The target is the tyrosine/serine protein phosphatase of Crocodylidpoxvirus.

Target sequence: MGGKSNLYRDLILMSTDTRAAFLPTEITQVTKNIYLGGYDNVSSGEFRRHGFAYILNLSQMAYRAEGVKVISLNVEDSPRQNISQYFKRFNALLDHCEKSDKKILVHCVAGVNRSGAAVLSYLISKKPEDVDMLIYFLFIYHLLKRKRGAFVENAAFREQIVSYYVA

Starting nanobody (VHH), numbered sequentially along the chain: QVQLQESGGGLVQAGGSLRLSCAASGSTSRILSMDWDRQAPGKQRELVATIAVGEILDYADSVKGRFTISRDNAKNTVYLQMNSLKPEDTAVYYCNAVKYTGSRRLRNYWGQGTQVTVSS

Nothing here is measured; every structure and outcome is a computed prediction.

The first variant is L32T, in CDR1 of the binder, where the leucine rests against target V131 and F139. The thing to know about L32T is that it is predicted to weaken the interaction greatly relative to the starting design, which serves as the reference. The variant cannot be placed reliably on the target, so there are no new contacts to read. Threonine is shorter and more polar than leucine, and probably covers these hydrophobic residues poorly.

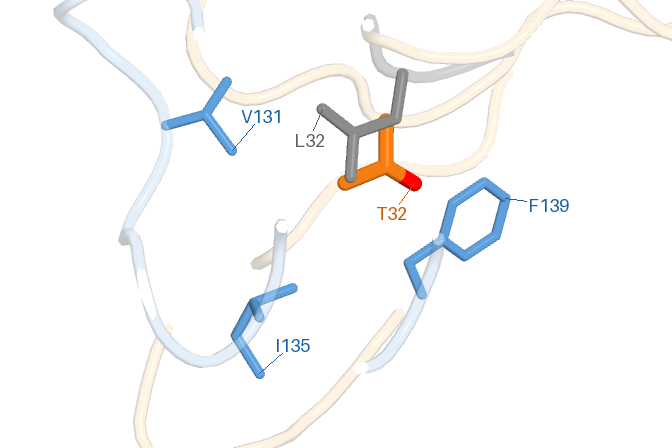
L32T beside target V131, I135 and F139, with the old side chain in gray, the new one in orange and target residues in blue. The close-ups each come from a single predicted structure, whose polar contacts are dashed; some don't hold up in repeat predictions, and the text doesn't count them.

Y100R replaces a CDR3 tyrosine that lies against target V131, D132 and I135. In the prediction, the Y100R change seems to hurt badly, and the tyrosine stays. No dependable binding geometry emerges. Arginine might look like a partner for target D132, but any attraction apparently fails to make up for losing a broad ring over the neighboring hydrophobic side chains.

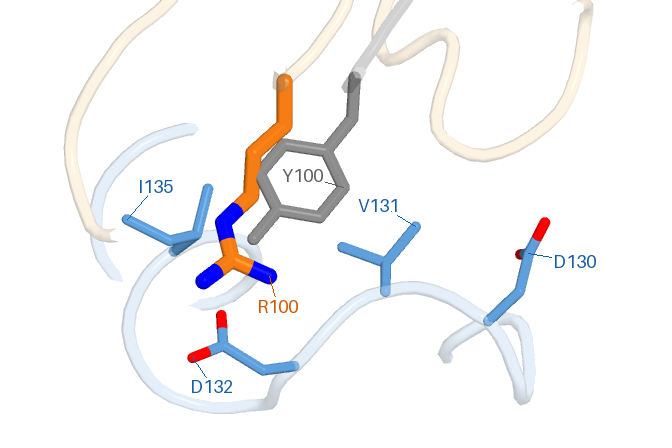
Y100R with target D130, V131, D132 and I135.

L32N returns to the CDR1 leucine that touches target V131 and F139. L32N sharply weakens predicted binding and is dropped. As with threonine, the binder's position on the target is uncertain. Asparagine is close to leucine in shape, so the two results together suggest that this site depends on a nonpolar side chain.

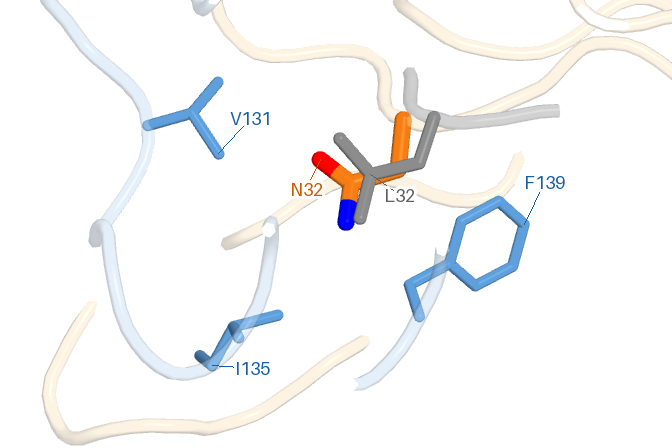
L32N near target V131, I135 and F139.

V53E puts an acid in CDR2, in place of a valine that contacts target Y136. The binder with V53E roughly matches the reference in predicted binding, and the valine is retained. The glutamate still leans on target Y136. Its methylene groups may supply the same contact while the charged tip stays in water.

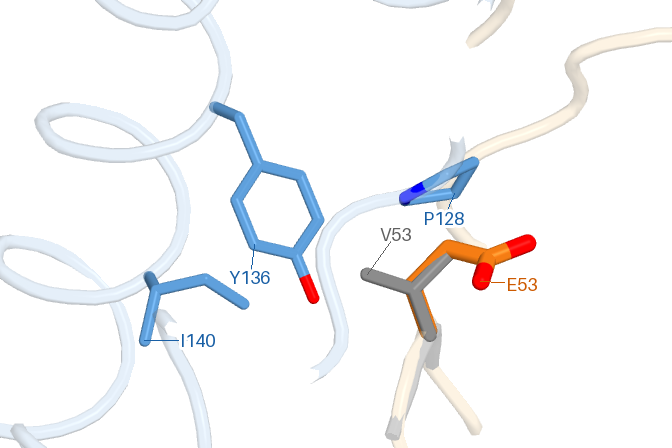
V53E with target P128, Y136 and I140.

D58R reverses the charge of a CDR2 aspartate that lies against target K147 and forms a salt bridge with it. Judged against the reference, D58R confers diminished binding in the model and is not kept. The salt bridge is gone, and the arginine sits close to target R146. Trading an attraction for a repulsion at this basic patch is the likely cost.

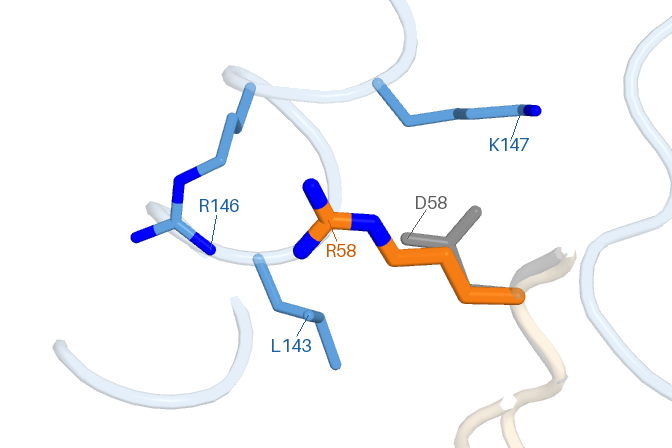
D58R alongside target L143, R146 and K147.

Y100K places lysine where the binder's tyrosine meets target V131, D132 and I135. Predicted affinity after Y100K stands below that of the reference, which is unchanged. The lysine touches only target I135. Elsewhere, binder R30 loses its contact with target D130, and binder R104 loses its hydrogen bond and packing with target Y8. The drop is smaller than with arginine, but both results suggest that a flexible cation is a poor stand-in for the aromatic ring.

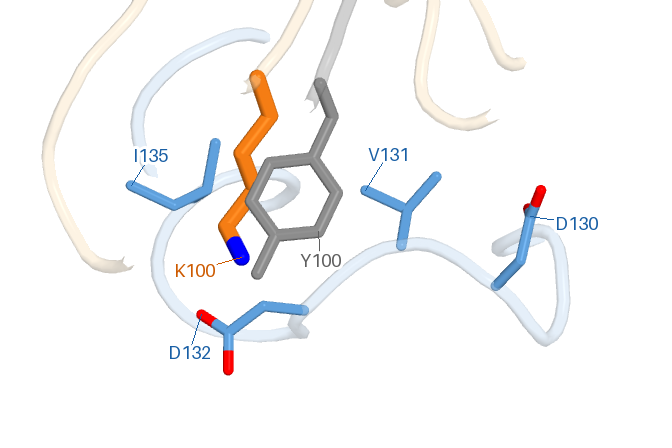
Y100K among target D130, V131, D132 and I135.

A52V enlarges a CDR2 alanine that only grazes target F139 and L143. The thing to know about A52V is that it severely weakens the modelled interaction, so the alanine remains. The valine now presses on target F139, while binder V53 gains contact with target P128 and binder I56 with target V30. These added contacts do not explain the loss. One possibility is that a branched side chain is too bulky here and changes how CDR2 sits.

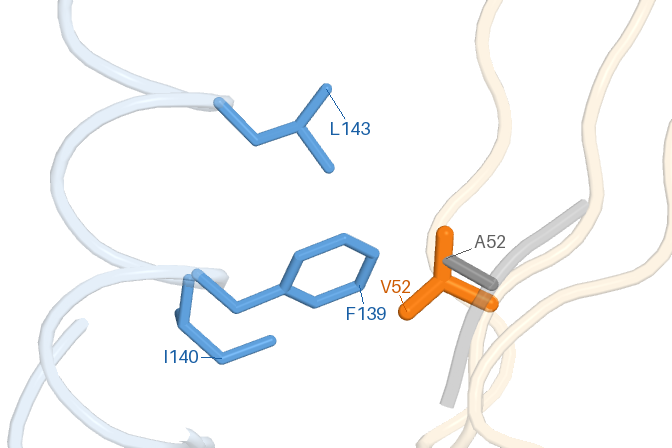
A52V facing target F139, I140 and L143.

I56P alters a CDR2 isoleucine nestled among target L123, I140 and L143. The I56P change seems to hurt predicted binding a great deal and is set aside. Proline keeps target L123 and L143 but no longer reaches I140, and new contacts appear from binder V53, E55 and L57 to target P128, T31 and Q29, respectively. Proline probably fills the hydrophobic site less well, and its ring may strain the backbone beside binder L57, which hydrogen bonds to the target.

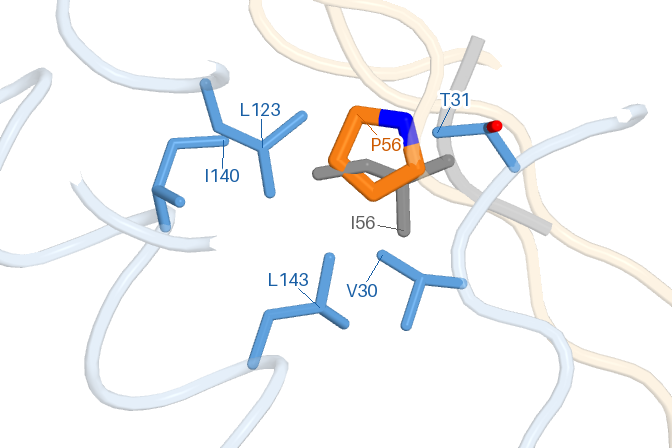
I56P with target V30, T31, L123, I140 and L143.

K99R exchanges one basic residue for another at a CDR3 position with no lasting target contact. K99R leaves computed binding essentially unchanged, and the reference keeps its lysine. The arginine finds no steady partner either, as is reasonable for a conservative substitution away from the target surface.

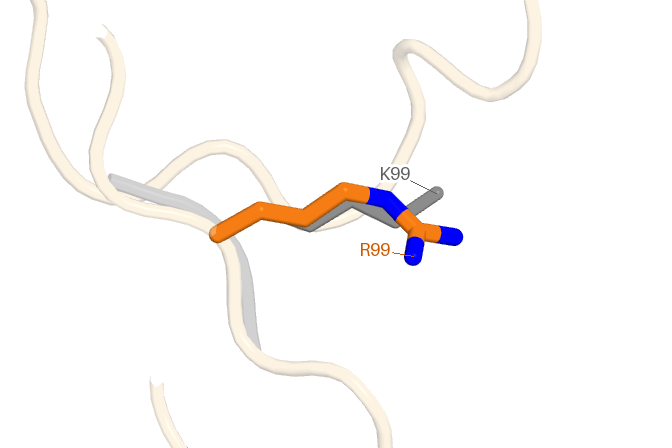
K99R, with no target residue near enough to be drawn.

R30N shortens and neutralizes a CDR1 arginine that rests on target D130 and V131. The binder with R30N is predicted to outbind the reference and takes its place. The asparagine keeps the contact with target V131 and gives up the one with D130, so the contacts alone do not account for the gain. The arginine has no salt bridge to that aspartate in the starting design, and a smaller residue may be less costly to hold in position.

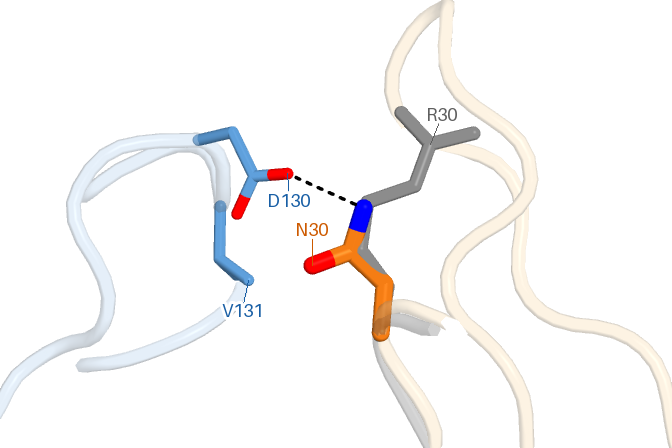
R30N next to target D130 and V131.

R104I, made on the R30N background, replaces a CDR3 arginine that touches target I135 in this reference. Judged against the reference, R104I confers no appreciable change in predicted binding and is not carried forward. The isoleucine makes no consistent contact with the target, and binder S33 loses touch with target F139. The arginine's packing therefore appears to contribute little.

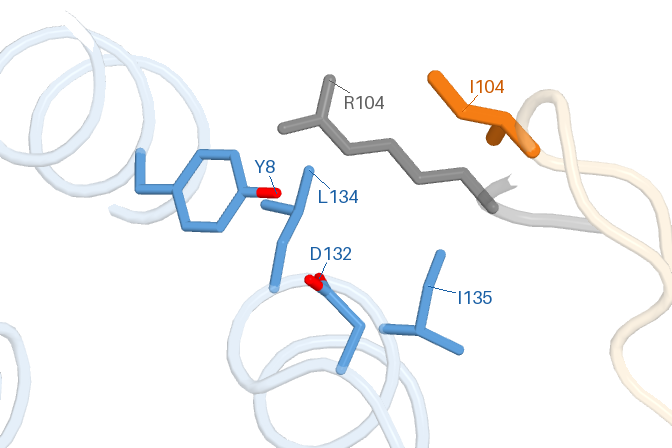
R104I with target Y8, D132, L134 and I135.

S29R introduces a long basic side chain at a CDR1 serine that has no stable contact with the target. Computed affinity after S29R stands above that of the reference, making S29R/R30N the new reference. The arginine forms a salt bridge with target D130. Its length and charge probably let it engage an acidic loop that serine cannot reach.

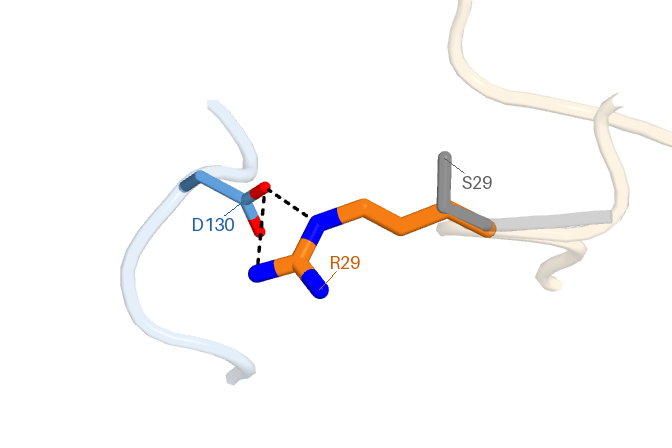
S29R and target D130.

L57V trims a CDR2 leucine that lies against target T31 and K32, and whose backbone hydrogen bonds to the backbone of target V30 and to target K147. The thing to know about L57V is that it weakens the predicted interaction, so the leucine stays. The hydrogen bonds survive, but the valine touches target Q29 instead of T31 and K32. This suggests that the side chain's reach matters even where the backbone is already anchored.

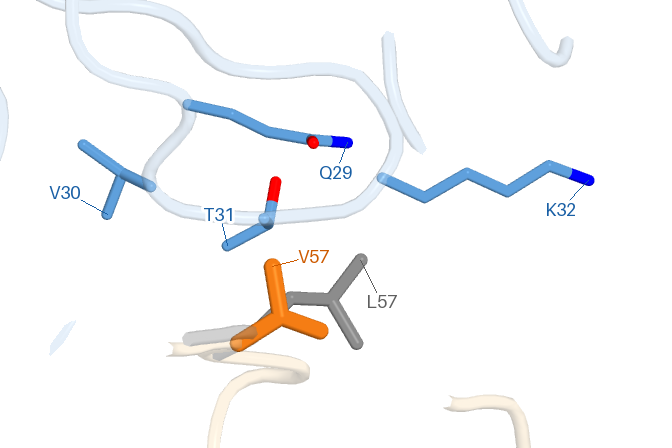
L57V along target Q29, V30, T31 and K32.

R104L revisits the CDR3 arginine, which in the current reference contacts target Y8, D132 and I135 and forms a salt bridge with D132. The R104L change seems to do next to nothing to predicted binding, and the reference holds. The leucine has no steady hold on the target, and the CDR1 contacts rearrange. Binder R29 moves its salt bridge from target D130 to D132, rests against D130 and hydrogen bonds to the backbone of target E129. Binder N30 loses its contact with target V131 and a hydrogen bond that it makes to D130 in the reference. Binder R29 may be compensating, though the similar result with isoleucine suggests that R104 is simply dispensable.

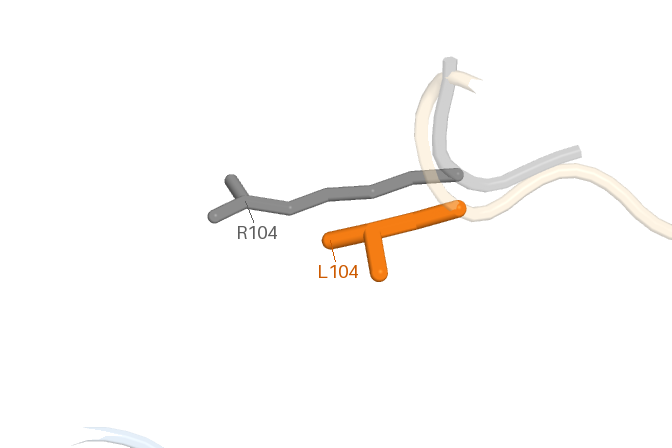
R104L, with the old binder laid onto the new pose and no target residue close enough to be drawn.

G54L adds a side chain to a CDR2 glycine that only brushes target T31 and L123. G54L greatly strengthens predicted binding, and S29R/R30N/G54L becomes the reference. The leucine settles against target L123 and K126, probably covering nonpolar surface that glycine leaves open, including the lysine's hydrocarbon stem. Other contacts shift too: binder L32 moves from target V131 to Y136, binder L47 meets target R146, and binder T50 hydrogen bonds to that same arginine. Binder N30 loses its hydrogen bond to target D130, and binder I56 its contact with target I140. Some of the gain may thus come from a wider reseating of the binder.

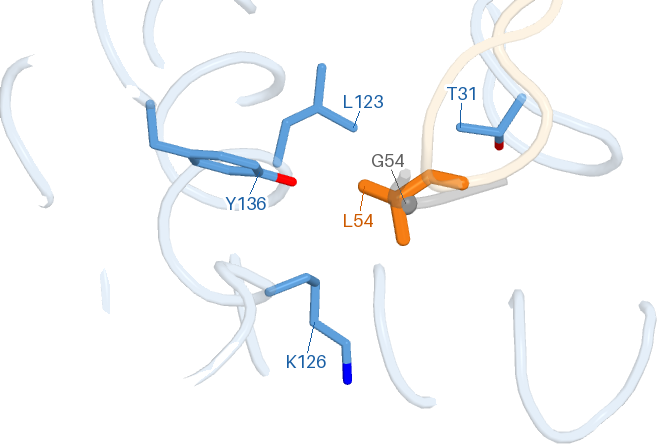
G54L with target T31, L123, K126 and Y136.

L54H swaps that new leucine, in contact with target L123 and K126, for a polar ring. The binder with L54H about matches the reference in modelled affinity, and the leucine is kept. Histidine touches the same residues and adds a hydrogen bond to target Y136. Binder N30 regains its hydrogen bond to target D130, binder I56 trades target L123 for V30, and binder A52 loses contact with target F139. Filling this space appears to matter more than being strictly hydrophobic.

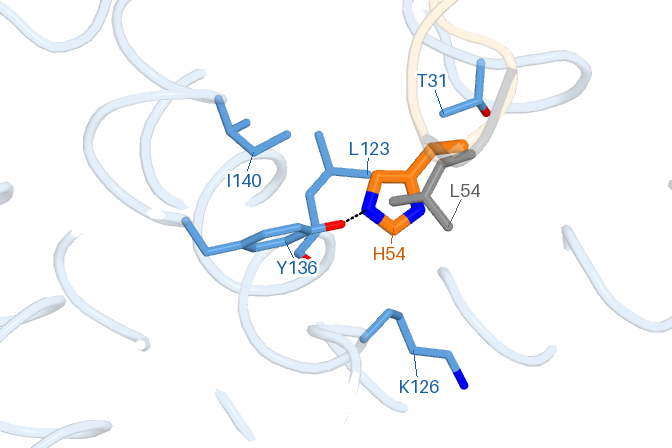
L54H among target T31, L123, K126, Y136 and I140.

S33R puts arginine in place of a CDR1 serine that sits against target F139. Judged against the reference, S33R confers no clear change in expected binding, and the serine remains. The arginine keeps the contact with target F139 but brings its charge near target R146. Binder L47 loses contact with that target arginine, and binder A52 with target F139. Any benefit from the larger side chain may be offset by repulsion and lost packing.

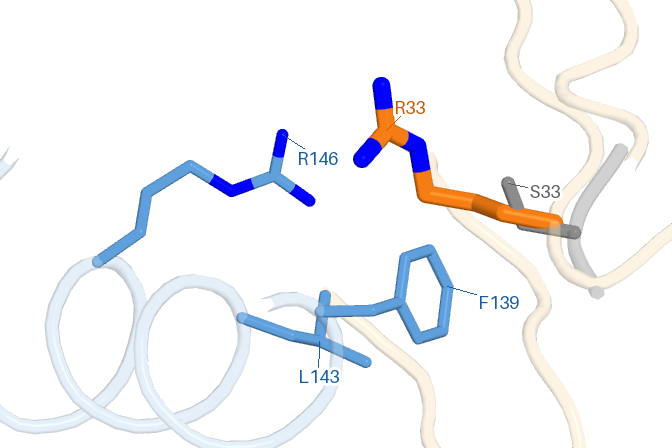
S33R near target F139, L143 and R146.

The best design overall is S29R/R30N/G54L. It is predicted to bind far better than the starting nanobody, and its interface is modelled with confidence.

Final sequence: QVQLQESGGGLVQAGGSLRLSCAASGSTRNILSMDWDRQAPGKQRELVATIAVLEILDYADSVKGRFTISRDNAKNTVYLQMNSLKPEDTAVYYCNAVKYTGSRRLRNYWGQGTQVTVSS

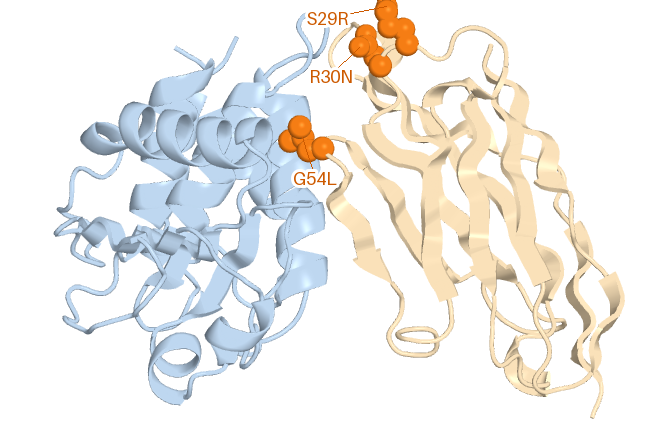
The whole final complex, with the target in pale blue, the binder in pale orange and the side chains that differ from the start as orange spheres.

The predictions favor a binder that covers the target's hydrophobic helical surface, formed by L123, I135, Y136, F139 and L143. On the binder, that means a nonpolar leucine at 32, an aromatic ring at 100 and isoleucine at 56. Position 54 offers the largest predicted gain and calls for a side chain big enough to reach target L123 and K126, with leucine and histidine serving about equally. Nearby, binder position 52 does better as a small alanine, and 57, whose backbone pairs with target V30, does better as leucine than as valine.

Around this core, the predictions favor complementary charge: arginine at binder 29 toward the target's acidic loop at D130, and aspartate at binder 58 toward target R146 and K147. Asparagine is preferred to arginine at binder 30. Binder positions 33, 53, 99 and 104 tolerate the substitutions tried, without evident benefit. The substitutions to avoid in the binder, as modelled, are small polar residues at 32, basic residues at 58 or 100, valine at 52 or 57, and proline at 56.